# Mutating a minibinder against phosphoribosyl-ATP pyrophosphatase

The target was phosphoribosyl-ATP pyrophosphatase, an enzyme of histidine biosynthesis, from the PVC group of bacteria. Its site was a mostly helical surface, rich in acidic side chains interspersed with tyrosines.

Target sequence, possibly one domain of the protein: MPESLLPLDRLMTTLRTRAAERPEGSYTTKLMNGGAEAIGRKIREEAEELIEAADEPDEAGRQHAIYEAGDLIYHAMVLMAWRGIELDEVAAELARREGTSGLVEKASRPAKKDSGTADS

Starting minibinder, 71 residues: SDAERRRRHRRKYLLKVKARAAKQAGDEAAILELAREARNTKNPLEKADLKEGLEFVLGLGPEPIDKLMAQ

The predicted pose of the binder on its target:
Amino acid sequence: MPESLLPLDRLMTTLRTRAAERPEGSYTTKLMNGGAEAIGRKIREEAEELIEAADEPDEAGRQHAIYEAGDLIYHAMVLMAWRGIELDEVAAELARREGTSGLVEKASRPAKKDSGTADS
Amino acid sequence: SDAERRRRHRRKYLLKVKARAAKQAGDEAAILELAREARNTKNPLEKADLKEGLEFVLGLGPEPIDKLMAQ
């Protein structure tokens, strides 16, 4: 894993523990006890805040957008942890989309992949 | 209004930046000052925004934050 992405892996590990333990008085416990509805409200709020920040001019706006992107990613990962989704599973799905055809031939021919192309 | 919502969100953002810096520095007085700012905010939407910002940054649910704001 790239060193710049290690914080996301550590956060995912922390959130998985929080989903299992639900410590009293914790912000994440409040959200997780509210389930997809409560967590989803936060995701929508953070997404709006990121969009607003990205529209702000200059470096100050860019720094604000970086902050709000972190907050959005955080809350998406809270939802993932609540649902039992690992970060590696999401990474694998994105990697699957990088294939041009997306289909694997049973014959396993030599030119099975060209340039990577994401497809949802 | 759209302008009012953007202003509220930016105020919350600025408070969260200060709270995170205060938390990292162990600066309890700065944290209390921010809690007082939230307590003294009269507009209900703005107050809710600031309280929630403190909850998130400090990792605490609403009850500990209510106690903090009461000081």

The binder's basic first helix lay against target E48, E49, E52, H64 and Y67, while its third helix and the following loop met the region around target Y27. Every structure and binding effect here was computed rather than measured. Each round mutated the parent, meaning the best design so far.

## Round 1: H to Y at position 9, F to D at 56, P to Q at 62

With these three mutations, predicted binding deteriorated sharply versus the parent. Binder H9 had contacted target E49 and E52, binder P62 had leaned on target K30, and binder F56 had nestled among target Y27, D71, Y74 and H75. A carboxylate there might repel D71, but the variant could not be placed reliably, and no single mutation could be blamed.

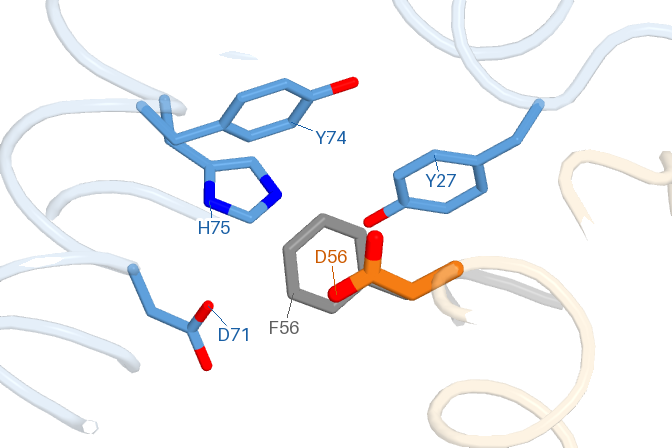
F to D at position 56, with the old side chain gray, the new one orange, and target Y27, D71, Y74 and H75 blue. Each close-up shows one of several predicted models, with close polar atoms joined by dashes; only those that persist from model to model count as bonds in the text.

## Round 2: L to M at position 60

The methionine variant was judged better than the parent in predicted binding, and it was carried forward. Both side chains only grazed target G25, S26 and Y27 from the binder's loop, so the contacts did not explain the gain.

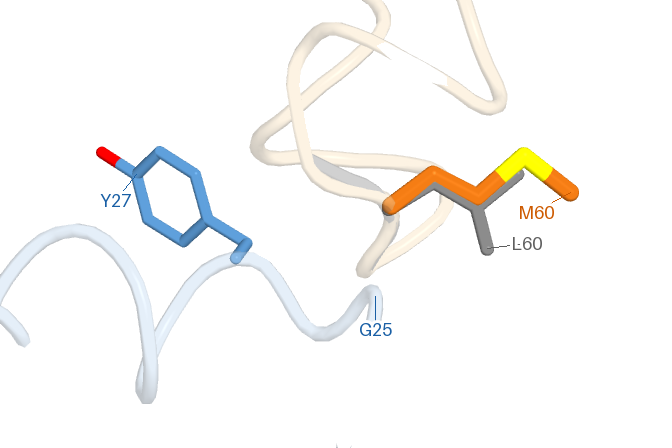
L to M at position 60, beside target G25 and Y27.

## Round 3: R to K at position 36

The modeled complex suggested that this mutation left binding about the same, and the parent was kept. The swap preserved a positive charge on the binder's second helix, where neither residue made lasting contact with the target.

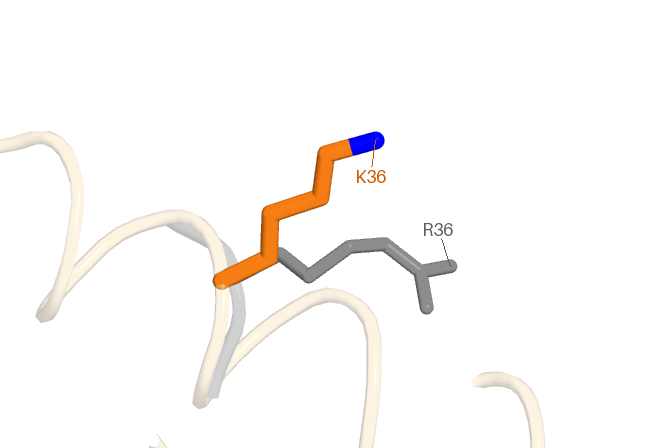
R to K at position 36, with no target residue near enough to draw.

## Round 4: V to R at position 17, G to D at 59, P to G at 62

Predicted binding improved over the parent, and all three mutations were kept. Binder G59 had offered only a backbone hydrogen bond to target Y27. The aspartate formed a salt bridge with target R18, rested against S26, and hydrogen-bonded to S26, T28 and the backbone of Y27 and T28.

Binder R17 only brushed target Y67, where valine had packed, and binder G62 gave up the proline's contact with target K30. The aspartate offered a plausible explanation, but this round did not isolate it.

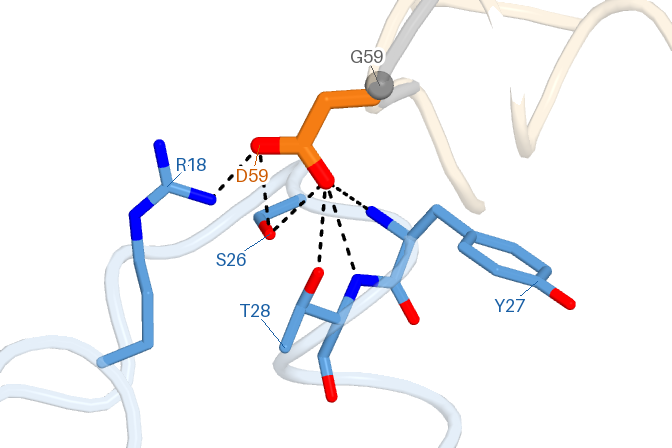
G to D at position 59, with target R18, S26, Y27 and T28.

## Round 5: M to H at position 60

Set against the parent, the histidine variant was judged far worse in predicted binding. Like methionine, it skimmed target G25, S26 and Y27, but neighboring binder D59 no longer packed against S26. A rigid, polar ring may have unsettled the loop.

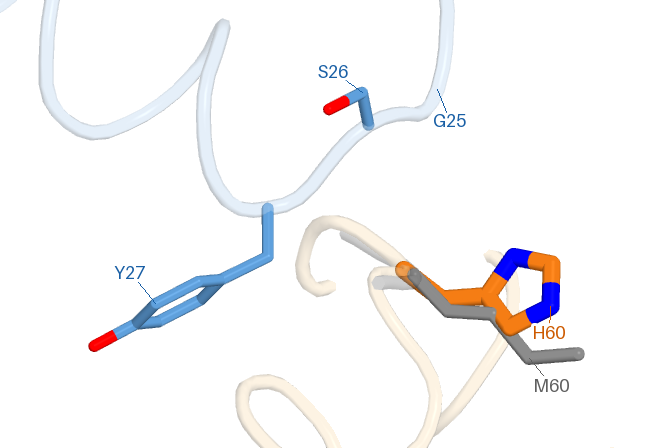
M to H at position 60, beside target G25, S26 and Y27.

## Round 6: M to Q at position 60

The model suggested that glutamine loosened binding relative to the parent. Its own contacts stayed marginal, and binder D59 again lost its packing on target S26. Since leucine had also trailed methionine, this position may have suited a side chain that was both nonpolar and flexible.

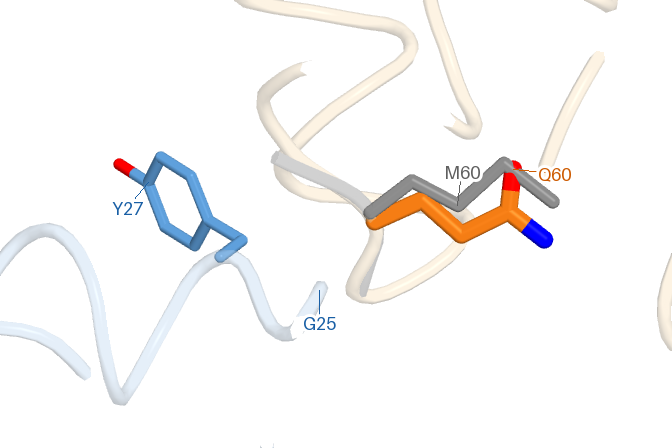
M to Q at position 60, beside target G25 and Y27.

## Round 7: E to V at position 55

With valine here, predicted binding fell far below the parent's. This third-helix position still packed against target Y27 but lost its salt bridge to target K30, suggesting that the charge mattered. Several contacts elsewhere also went, and a new bridge from binder K16 to target E68 evidently did not compensate.

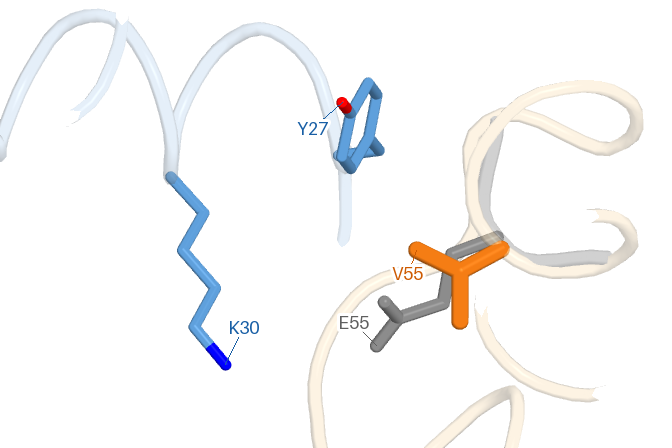
E to V at position 55, with target Y27 and K30.

## Round 8: F to M at position 56

The methionine variant was compared with the parent, and its predicted binding was worse. It kept the phenylalanine's contacts with target Y27, D71 and H75 but missed Y74. A slender chain probably filled this largely aromatic pocket less well than a flat ring.

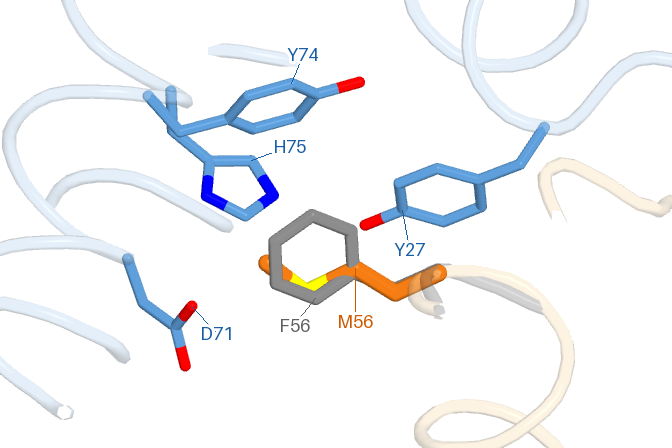
F to M at position 56, among target Y27, D71, Y74 and H75.

## Round 9: Y to I at position 13, E to D at 52, F to S at 56

The modeled complex suggested that this combination greatly loosened binding. Binder I13 touched target E49 instead of H64 and Y67, and binder S56 retained only target Y27 from the phenylalanine's pocket. Binder D52 preserved the bridge to target K42, still near the like charge of target E45. First-helix contacts with target E48 and E52 also thinned. Losing two rings was a likely cause, though the effects could not be separated.

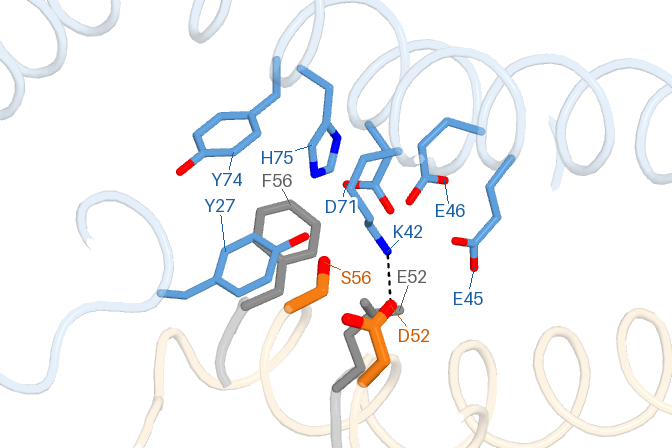
F to S at position 56 and E to D at position 52, with target Y27, K42, E45, Y74 and H75 among the residues drawn.

## Round 10: R to Y at position 5

With tyrosine, predicted binding deteriorated versus the parent. Binder R5 had formed salt bridges with target E48 and E52, whereas tyrosine packed against and hydrogen-bonded to E48 alone. Binder H9 also switched its hydrogen bond from target E52 to E49. This acidic patch apparently preferred a cation to a neutral donor.

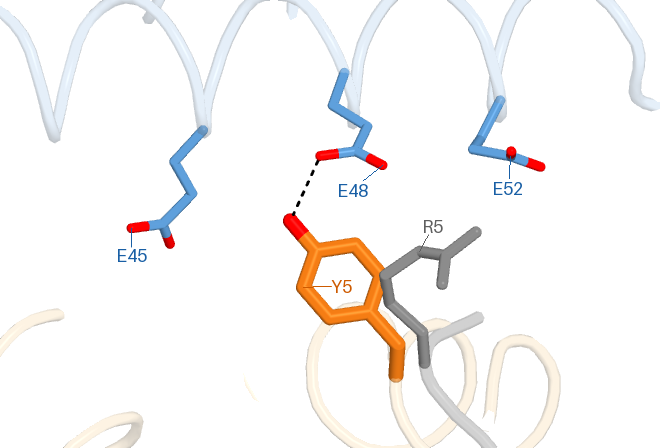
R to Y at position 5, with target E45, E48 and E52.

## Round 11: P to V at position 64

The valine variant was judged worse than the parent in predicted binding. The proline, in the binder's fourth helix, had sat against target G25, which valine scarcely reached. Losing that fit, or proline's rigidity, may have outweighed a bridge gained between binder K16 and target E68.

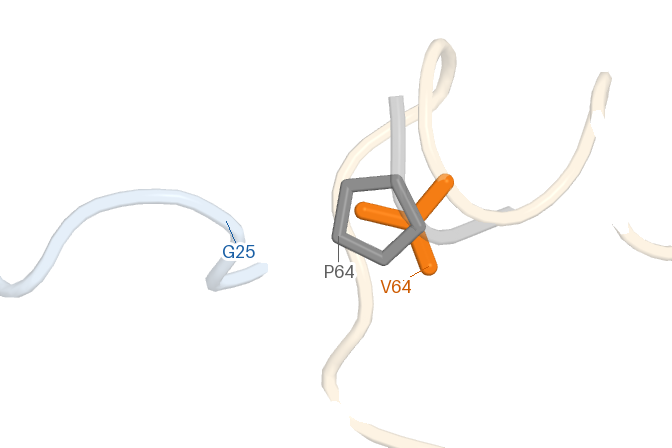
P to V at position 64, beside target G25.

## Round 12: V to K at position 57

The model suggested that lysine tightened binding, and this variant became the parent. Valine had made no stable target contact. The longer lysine reached from the third helix to pack against and hydrogen-bond to target Y67, and paired its charge with target D71.

Binder K16 also gained a bridge to target E68. In exchange, binder R20 lost its packing on target Y67 and its bridge to D71, and binder D59 lost its bond to the backbone of target T28.

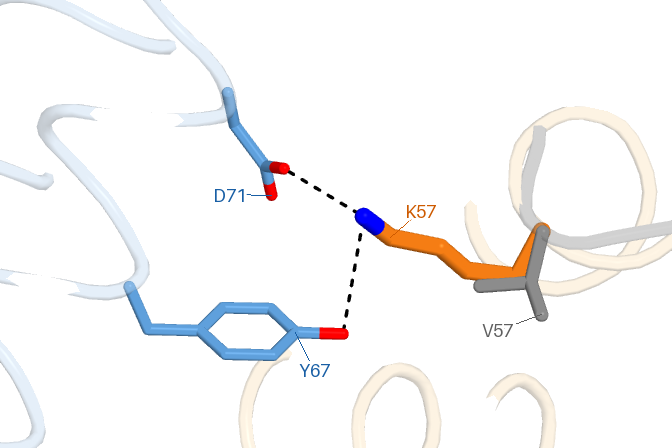
V to K at position 57, with target Y67 and D71.

## Round 13: Y to S at position 13

With serine, predicted binding dropped steeply from the parent's. Binder Y13 had packed against target H64 and Y67, while serine managed only a hydrogen bond to H64, probably a poor substitute for the ring's broad surface. Binder R6 also lost its packing on target E52.

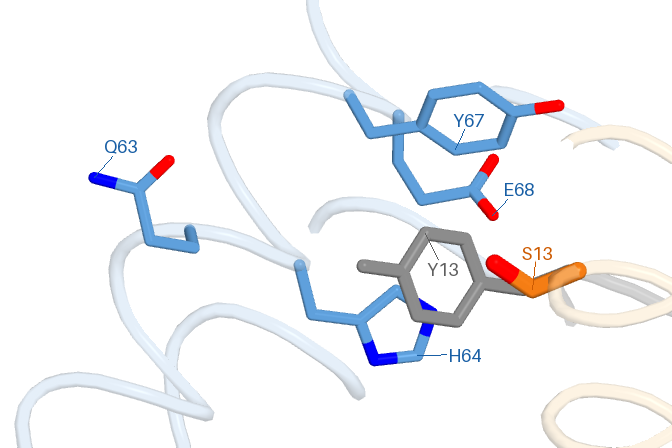
Y to S at position 13, with target Q63, H64, Y67 and E68.

## Round 14: R to Q at position 20

Compared with the parent, the glutamine variant was predicted to bind better, and it was adopted. Since binder K57 arrived, the arginine had hardly touched target Y67. Glutamine both packed against that ring and hydrogen-bonded to it. A shorter, neutral side chain may have fitted better where binder K16 and K57 already supplied positive charge.

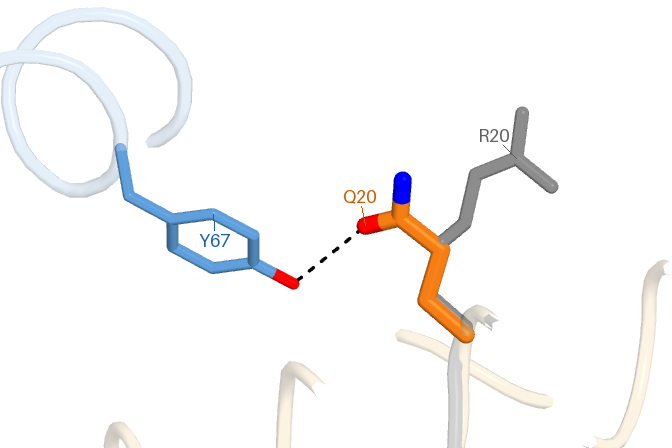
R to Q at position 20, beside target Y67.

## Round 15: Y to Q at position 13

The modeled complex suggested much looser binding than the parent's. Glutamine hydrogen-bonded to target E49 and abandoned the tyrosine's packing on target H64 and Y67. Binder R5 and R6 also lost bridges to target E48 and D55, respectively. As with serine, a polar contact seemed unable to replace the ring.

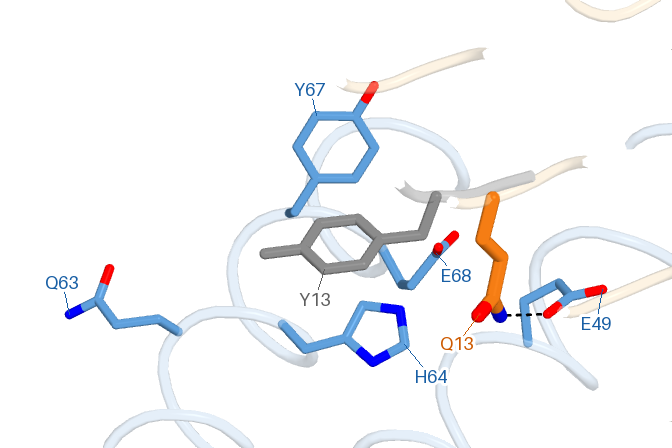
Y to Q at position 13, with target E49, Q63, H64, Y67 and E68.

## Round 16: D to K at position 59

With this charge reversal, predicted binding weakened versus the parent. The aspartate had bridged to target R18, packed on S26 and bonded to the Y27 backbone; lysine merely grazed target G25, S26 and Y27. Binder R10 also lost its hydrogen bond to target H64. This supported a contribution from the aspartate in round 4.

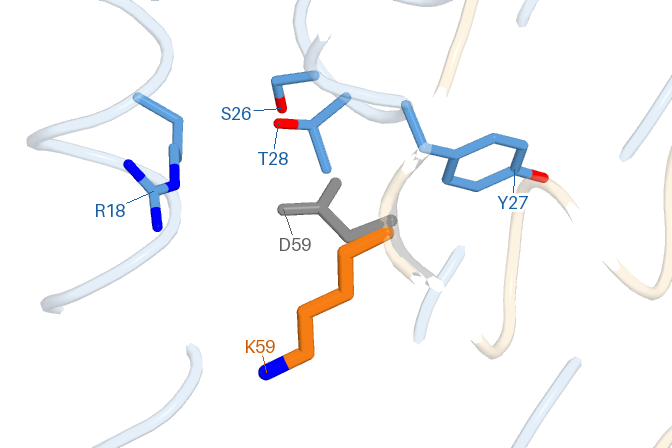
D to K at position 59, with target R18, S26, Y27 and T28.

## Round 17: K to Y at position 57

The tyrosine variant's predicted binding was judged far worse than the parent's. The ring packed against target Y67 and D71, but a neutral hydrogen bond replaced the salt bridge to D71. The hydrogen bond to Y67 disappeared, as did that from binder R10 to target H64. Lysine's advantage therefore seemed to involve charge as well as reach.

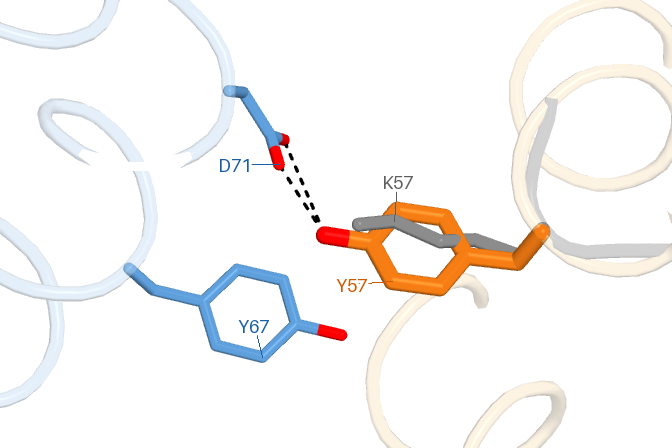
K to Y at position 57, with target Y67 and D71.

## Round 18: R to V at position 6, K to R at 16, K to H at 57

The model suggested that together these greatly loosened binding, so the parent stood. Binder V6 lost the arginine's contacts with target E52 and D55. Binder R16 kept bridges to target E46, E49 and D71 but not E68. Binder H57 held target Y67 without bridging to D71, while binder Q20 let go of Y67. The lost charge pairs probably mattered, though no mutation could be singled out.

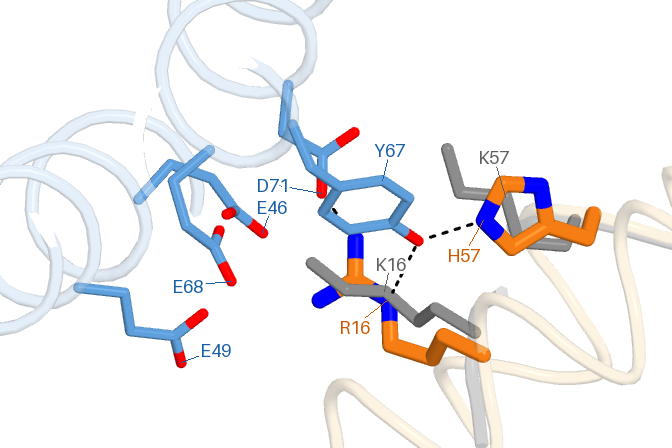
K to R at position 16 and K to H at position 57, with target E46, E49, Y67, E68 and D71.

## The resulting design and what the target favored

The best design came from round 14 and was predicted to bind far better than the start, with a confidently modeled interface. It carried R17, Q20, K57, D59, M60 and G62.

Final sequence: SDAERRRRHRRKYLLKRKAQAAKQAGDEAAILELAREARNTKNPLEKADLKEGLEFKLDMGGEPIDKLMAQ

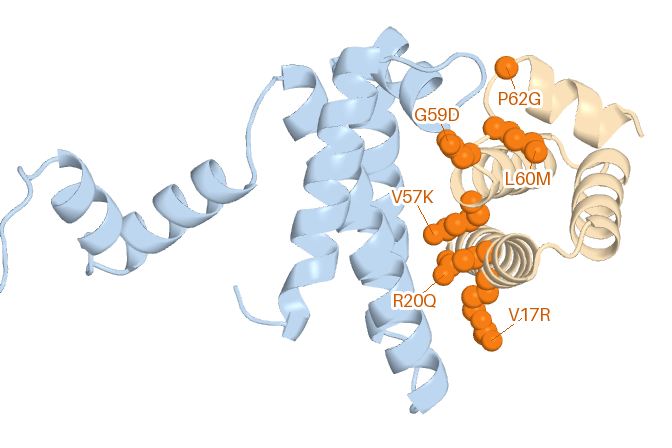
The final complex, with the target pale blue, the binder pale orange, and side chains that differ from the start as orange spheres.

The predictions favored positive side chains facing the target's acids, notably binder R5 and K57, with binder R6 and K16 making further bridges but never tested alone. They favored negative charge at binder E55 and D59, opposite target K30 and R18. Aromatic rings did best at binder Y13, against target H64 and Y67, and at binder F56, in the pocket by target Y27 and Y74.

Around these anchors, the predictions preferred a neutral amide at binder position 20, methionine at 60 and proline at 64. They argued against replacing either ring with a smaller side chain, making position 60 polar, or trading salt bridges for neutral contacts.